Designing a nanobody against alpha-ribazole phosphatase

The target is alpha-ribazole phosphatase from Oxalobacteraceae, possibly a single domain of it.

Target sequence: MRLHLVRHPKPSIPGDAGEVCYGSTDLTVSDHENVRVLGLLIQVLPTKAPAILFSSPLQRCAALARQLSEERHWPAPTFDARLAELDFGYWEMQRWSNIPRPEIDAWANAMVDYRPGGGESVTQMAVRVGEFYRDLQQRASERQPQSEEVIVMCHAGTIRLLLACQKICPRPADLFNRTVIVKIAQQAAGTPHAIGYGEVVSLSLE

Starting nanobody, numbered sequentially along the chain: DVQLVESGGGLVQPGGSLRLSCAASESISGIELLAWYRQGPGEQRELVAVILRTGGLYYADSVKGRFTISRDNAKNMVYLLMSNLRPEDTAVYYCNRNRNVPWGQGTQVTVSS

All structures and binding effects described here come from computation, and none has been measured at the bench.

What happens if the nanobody's CDR3 takes the change R99->M? Predicted affinity decreases, and the starting design remains the current lead. Arginine hydrogen-bonds to the backbone of target I42 and V44 and lies along target Q43 through P46. The methionine variant cannot be placed reliably, so the value of arginine's charged tip is only an inference.

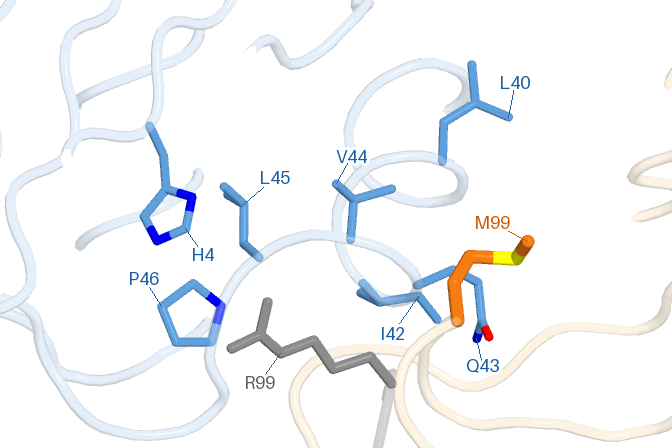
R99->M laid onto the earlier pose near target I42 through P46, with the old side chain gray, the new one orange and target residues blue. Only one of the repeated predictions is pictured each time, with dashes for its possible hydrogen bonds; only those that persist from model to model count as bonds in the text.

How does the binder fare with T54->Y in CDR2 and R97->V in CDR3? The pair is predicted to be strongly deleterious and is dropped. Binder T54 hydrogen-bonds to target E71, whereas binder R97 only grazes target I42 and Q43. Tyrosine may be too bulky here, but the variant's pose is uncertain and either change could be responsible.

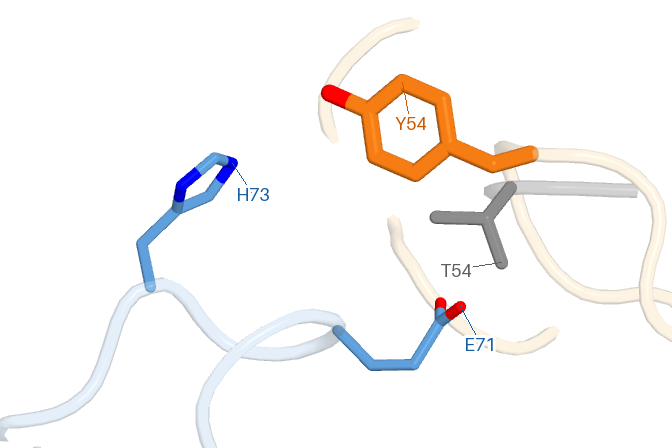
T54->Y laid onto the earlier pose beside target E71 and H73.

What about S29->A with L33->P, both in CDR1? Predicted affinity increases greatly, and this design becomes the current lead. Binder position 29 has no lasting target contact in either form. Leucine at 33 rests against target L38, G39 and I42, while proline meets I42 and E71. Binder R53 also gains a hydrogen bond to the backbone of target E71. Proline's rigid ring may favor a better-fitting shape, although the two changes share the credit.

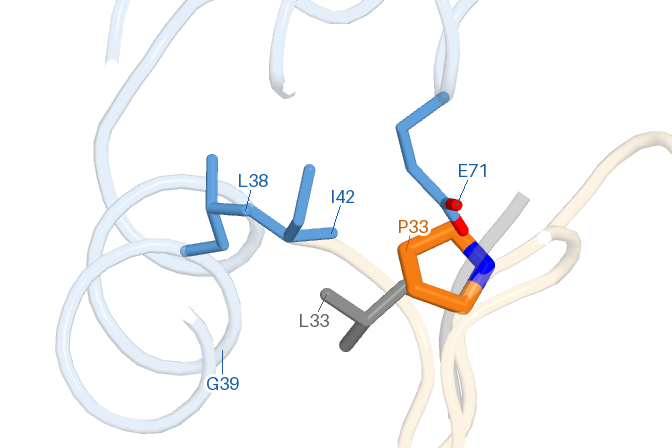
L33->P with target L38, G39, I42 and E71.

Does V101->T in CDR3 make a difference? It is predicted to be neutral and is not kept. Neither of these similarly sized side chains stays in touch with the target. Binder R99 picks up a contact with target P46, to no evident benefit.

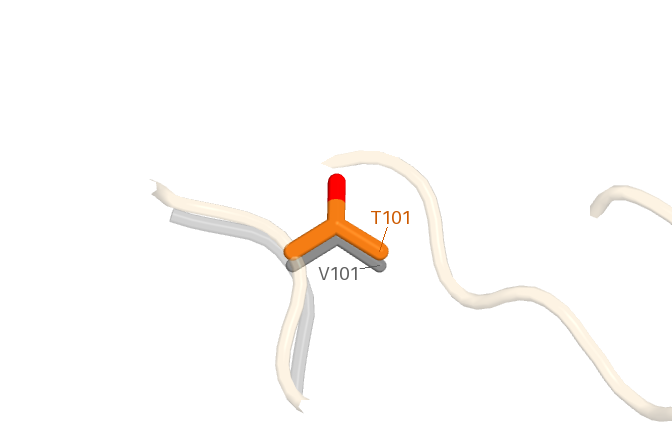
V101->T, with no target residue near enough to draw.

Suppose CDR2 takes T54->S and Y58->W: what follows? The changes are predicted to destabilize the complex severely, so the lead stands. Binder T54 touches target E70 and hydrogen-bonds to E71, while binder Y58 lies against H32, V35 and R36 on a target helix. Serine lacks threonine's methyl group and tryptophan is larger than tyrosine, so either might spoil the fit, but there is no dependable pose to tell us.

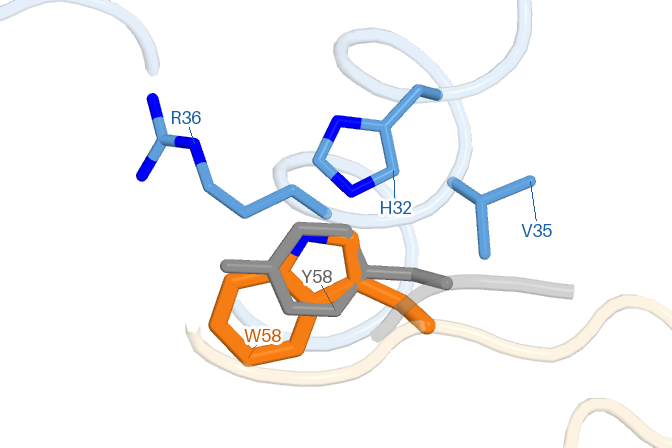
Y58->W beside target H32, V35 and R36.

Where do G30->K in CDR1 and L52->S in CDR2 take us? This variant underperforms in silico and is set aside. The backbone of binder G30 hydrogen-bonds to target H73, which lysine merely brushes. Binder L52 nestles against target V35, L38 and E71, whereas serine offers just a hydrogen bond to E71. Either loss may matter, and new contacts from binder Y37 to target G39 and binder R99 to target P46 apparently do not compensate.

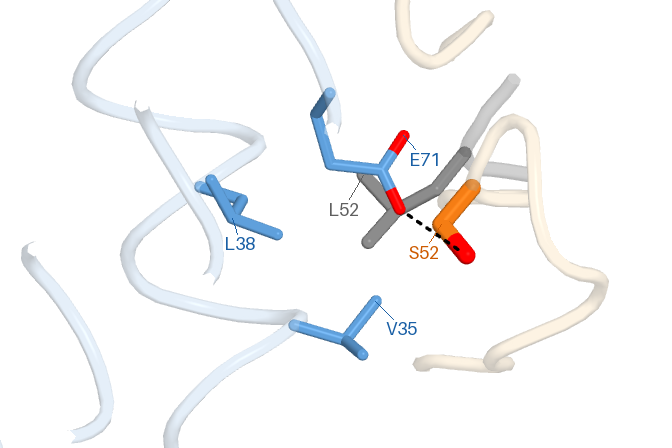
L52->S among target V35, L38 and E71.

And if L52->A comes with Y59->V, also in CDR2? Predicted affinity is about unchanged, and neither is carried forward. Alanine only skims target Q67 and E71. Valine preserves the hydrogen bond to target H32, which comes from the binder's backbone and needs no tyrosine. Binder L47 shifts from target L40 to G39, and binder R99 reaches target P46. Leucine at 52 therefore seems dispensable, at least in this combination.

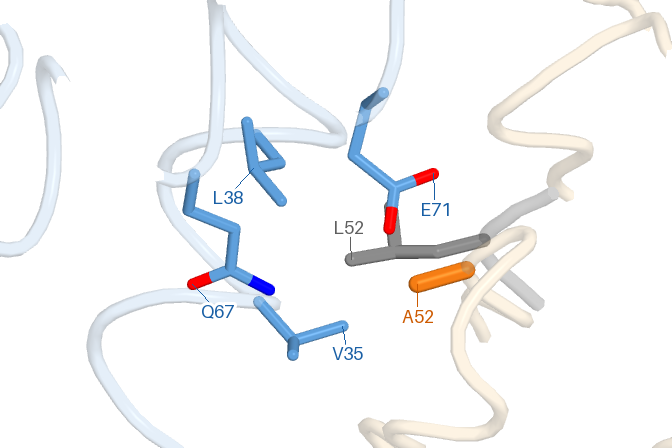
L52->A with target V35, L38, Q67 and E71.

What would you expect from V50->W and L57->D in CDR2? They are predicted to weaken binding sharply and are discarded. Binder V50 sits against target V35 and G39, and binder L57 lightly touches target H32 and V35. Tryptophan could crowd the helix, or aspartate could bring charge too near a nonpolar patch, but the variant's placement is too uncertain to say.

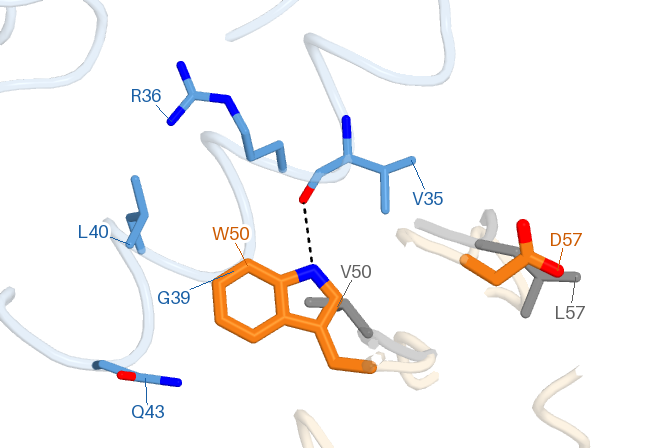
V50->W and L57->D near target V35, R36, G39, L40 and Q43.

How does a round combining L52->P and Y58->W turn out? Predicted affinity decreases steeply, leaving the lead in place. Tryptophan touches the same target residues as tyrosine, but proline retains only target V35. Binder P33 loses target E71, and binder R53 loses both its bond to that residue's backbone and its packing against target H73, although binder Y37 and L47 gain contacts with target G39. Proline may distort CDR2, though tryptophan could contribute too.

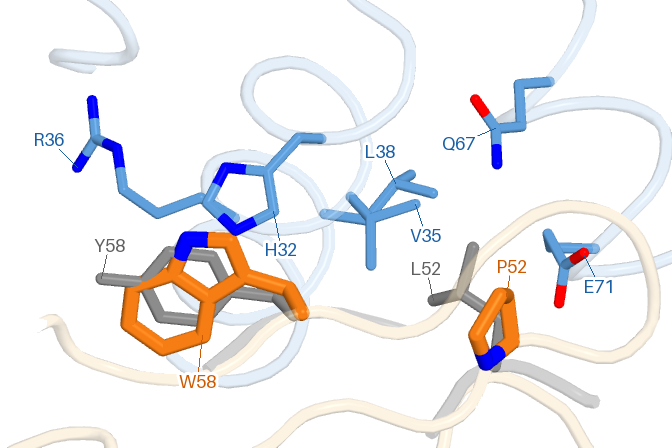
L52->P and Y58->W with target H32, V35, R36, L38, Q67 and E71.

What do I31->F in CDR1 and N100->D in CDR3 do together? They are predicted to strengthen binding, and both enter the current lead. Isoleucine at 31 grazes target E71, while phenylalanine has no persistent partner on the target. Aspartate keeps asparagine's hydrogen bond to target T47, and binder R99 gains packing against target P46. A carboxylate may accept that hydrogen bond more strongly, but this round cannot separate the two changes.

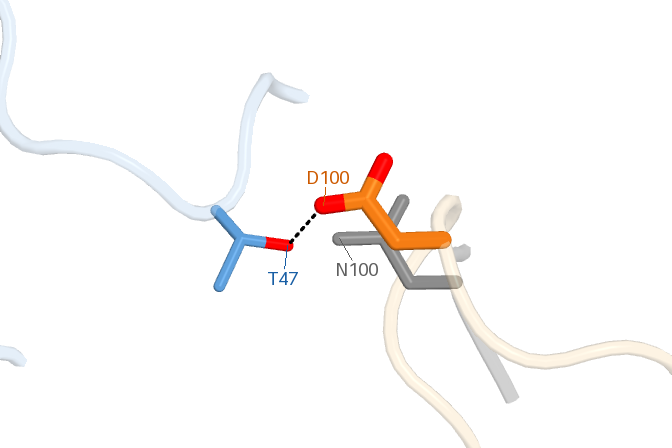
N100->D beside target T47.

How about R53->H in CDR2 with N96->Y in CDR3? The combination is predicted to be deleterious and is not adopted. Binder R53 hydrogen-bonds to the backbone of target E70 and E71 and leans on E71 and H73. Histidine keeps only the bond from its own backbone to E71. Tyrosine at 96 settles against target I42 and Q43, where asparagine hardly reaches Q43, and binder Y37 gains a bond to target G39. Losing arginine's reach plausibly outweighs these additions.

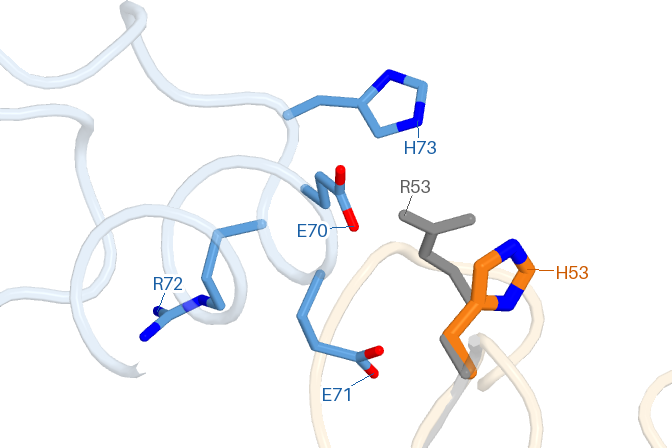
R53->H near target E70, E71, R72 and H73.

Does L34->A in CDR1 matter on its own? It is predicted to be beneficial and joins the current lead. Neither leucine nor alanine holds a contact with the target, so the contacts do not explain the gain. The smaller side chain might let the binder's loops settle differently.

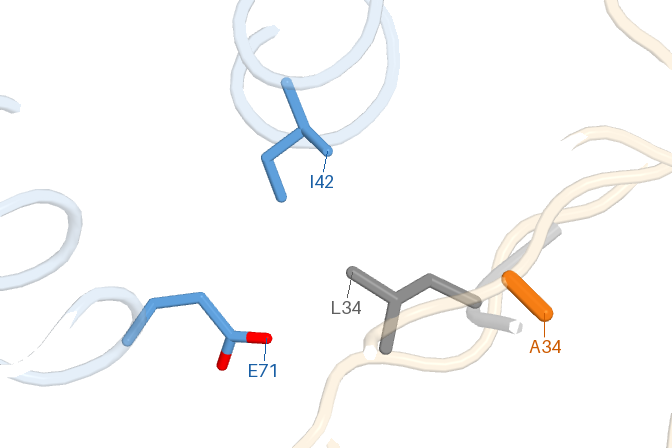
L34->A with target I42 and E71.

What comes of E32->L in CDR1 plus R99->Y? The pair is predicted to destabilize the complex and is left behind. Binder position 32 has no regular target contact before or after. Tyrosine keeps the backbone bond to target I42 and spreads over Q43 through P46, but lacks arginine's hydrogen bond to target V44. Broader packing does not appear to replace what arginine supplies.

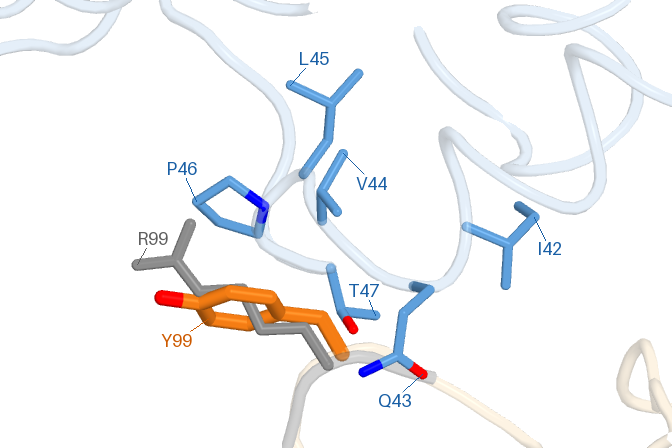
R99->Y along target I42 through T47.

And what of L57->W with R99->N? This design underperforms the current lead in silico and is not retained. Tryptophan at 57, like leucine, only brushes target H32 and V35. Asparagine keeps the bonds to target I42 and V44, adds one to the L45 backbone, and packs against Q43 instead of P46. Hydrogen bonds alone thus cannot explain the result. A role for arginine's charge or length would fit all three replacements at 99.

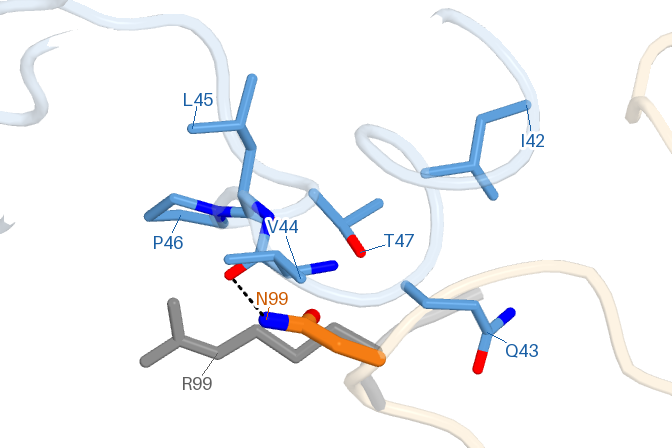
R99->N along target I42 through T47.

What does Y58->I do by itself? It is predicted to weaken binding drastically, so tyrosine stays. The variant has no trustworthy pose, but this single change shows that the position matters. A flat ring probably covers target H32, V35 and R36 in a way that a branched side chain cannot.

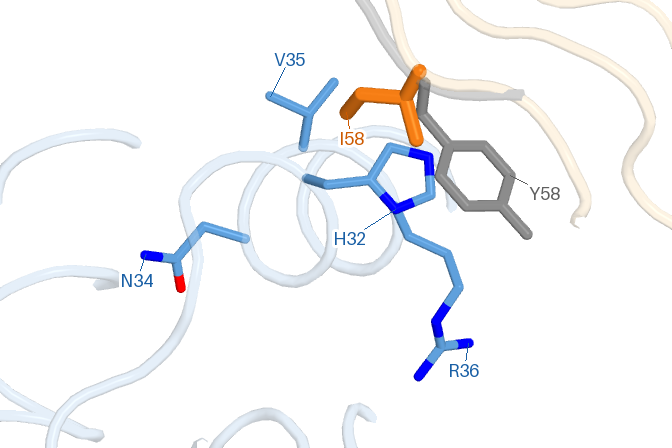
Y58->I laid onto the earlier pose near target H32, N34, V35 and R36.

How does the complex respond to R53->E and N96->D? Predicted affinity decreases by a large margin, and neither change is kept. Glutamate retains a hydrogen bond to target H73 and one from its own backbone to target E71. However, it loses arginine's bonds to the target backbone and puts negative charge beside E71, which probably repels it. Aspartate at 96 still touches target Q43 but loses the hydrogen bond that asparagine makes in this lead.

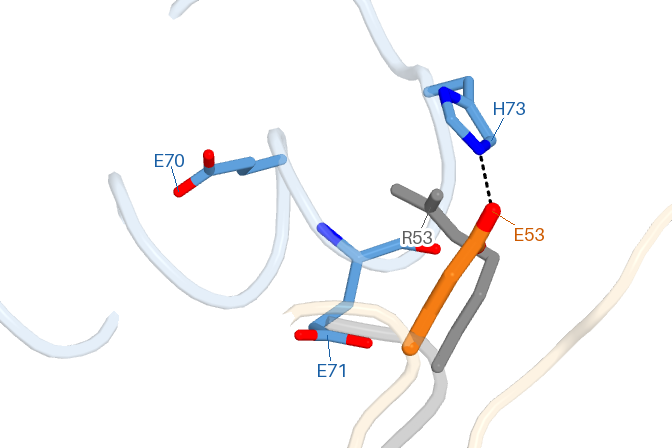
R53->E beside target E70, E71 and H73.

The best design overall carries S29->A, I31->F, L33->P, L34->A and N100->D, and it far outperforms the starting nanobody in silico, with a confidently predicted interface.

Its sequence: DVQLVESGGGLVQPGGSLRLSCAASESIAGFEPAAWYRQGPGEQRELVAVILRTGGLYYADSVKGRFTISRDNAKNMVYLLMSNLRPEDTAVYYCNRNRDVPWGQGTQVTVSS

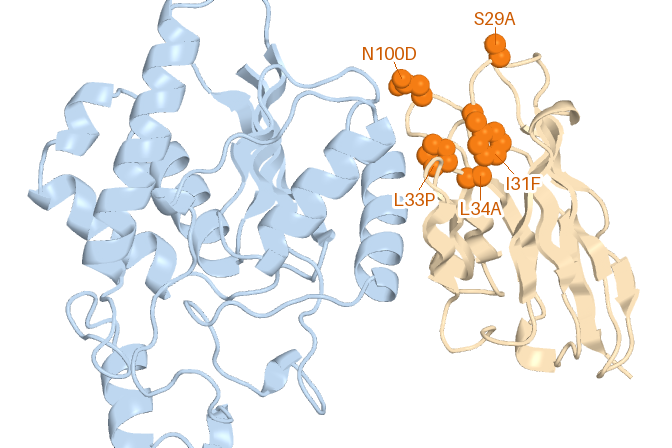
The whole final complex, with the target pale blue, the binder pale orange and side chains that differ from the start as orange spheres.

What, then, does this target want from a binder? Along the target helix from H32 to Q43, the predictions favor tyrosine at binder position 58 and modest nonpolar side chains such as P33, V50 and L52, with alanine tolerated at 52 in one pairing. Around target E70, E71 and H73, they favor a long, positive hydrogen-bond donor at binder 53 and threonine at 54. Along target I42 through T47, they favor arginine at binder 99, supported by the hydrogen bonds of binder N96 and D100. Away from direct contact, they prefer alanine to leucine at binder 34.

The predictions argue against replacing binder R99 or Y58, even with another aromatic residue, and against negative charge at 53, proline at 52 or bulky rings at 50 and 54. The evidence is clearest for binder positions 34, 58 and 99, each changed alone, while the other preferences are inferred from paired changes and modelled contacts.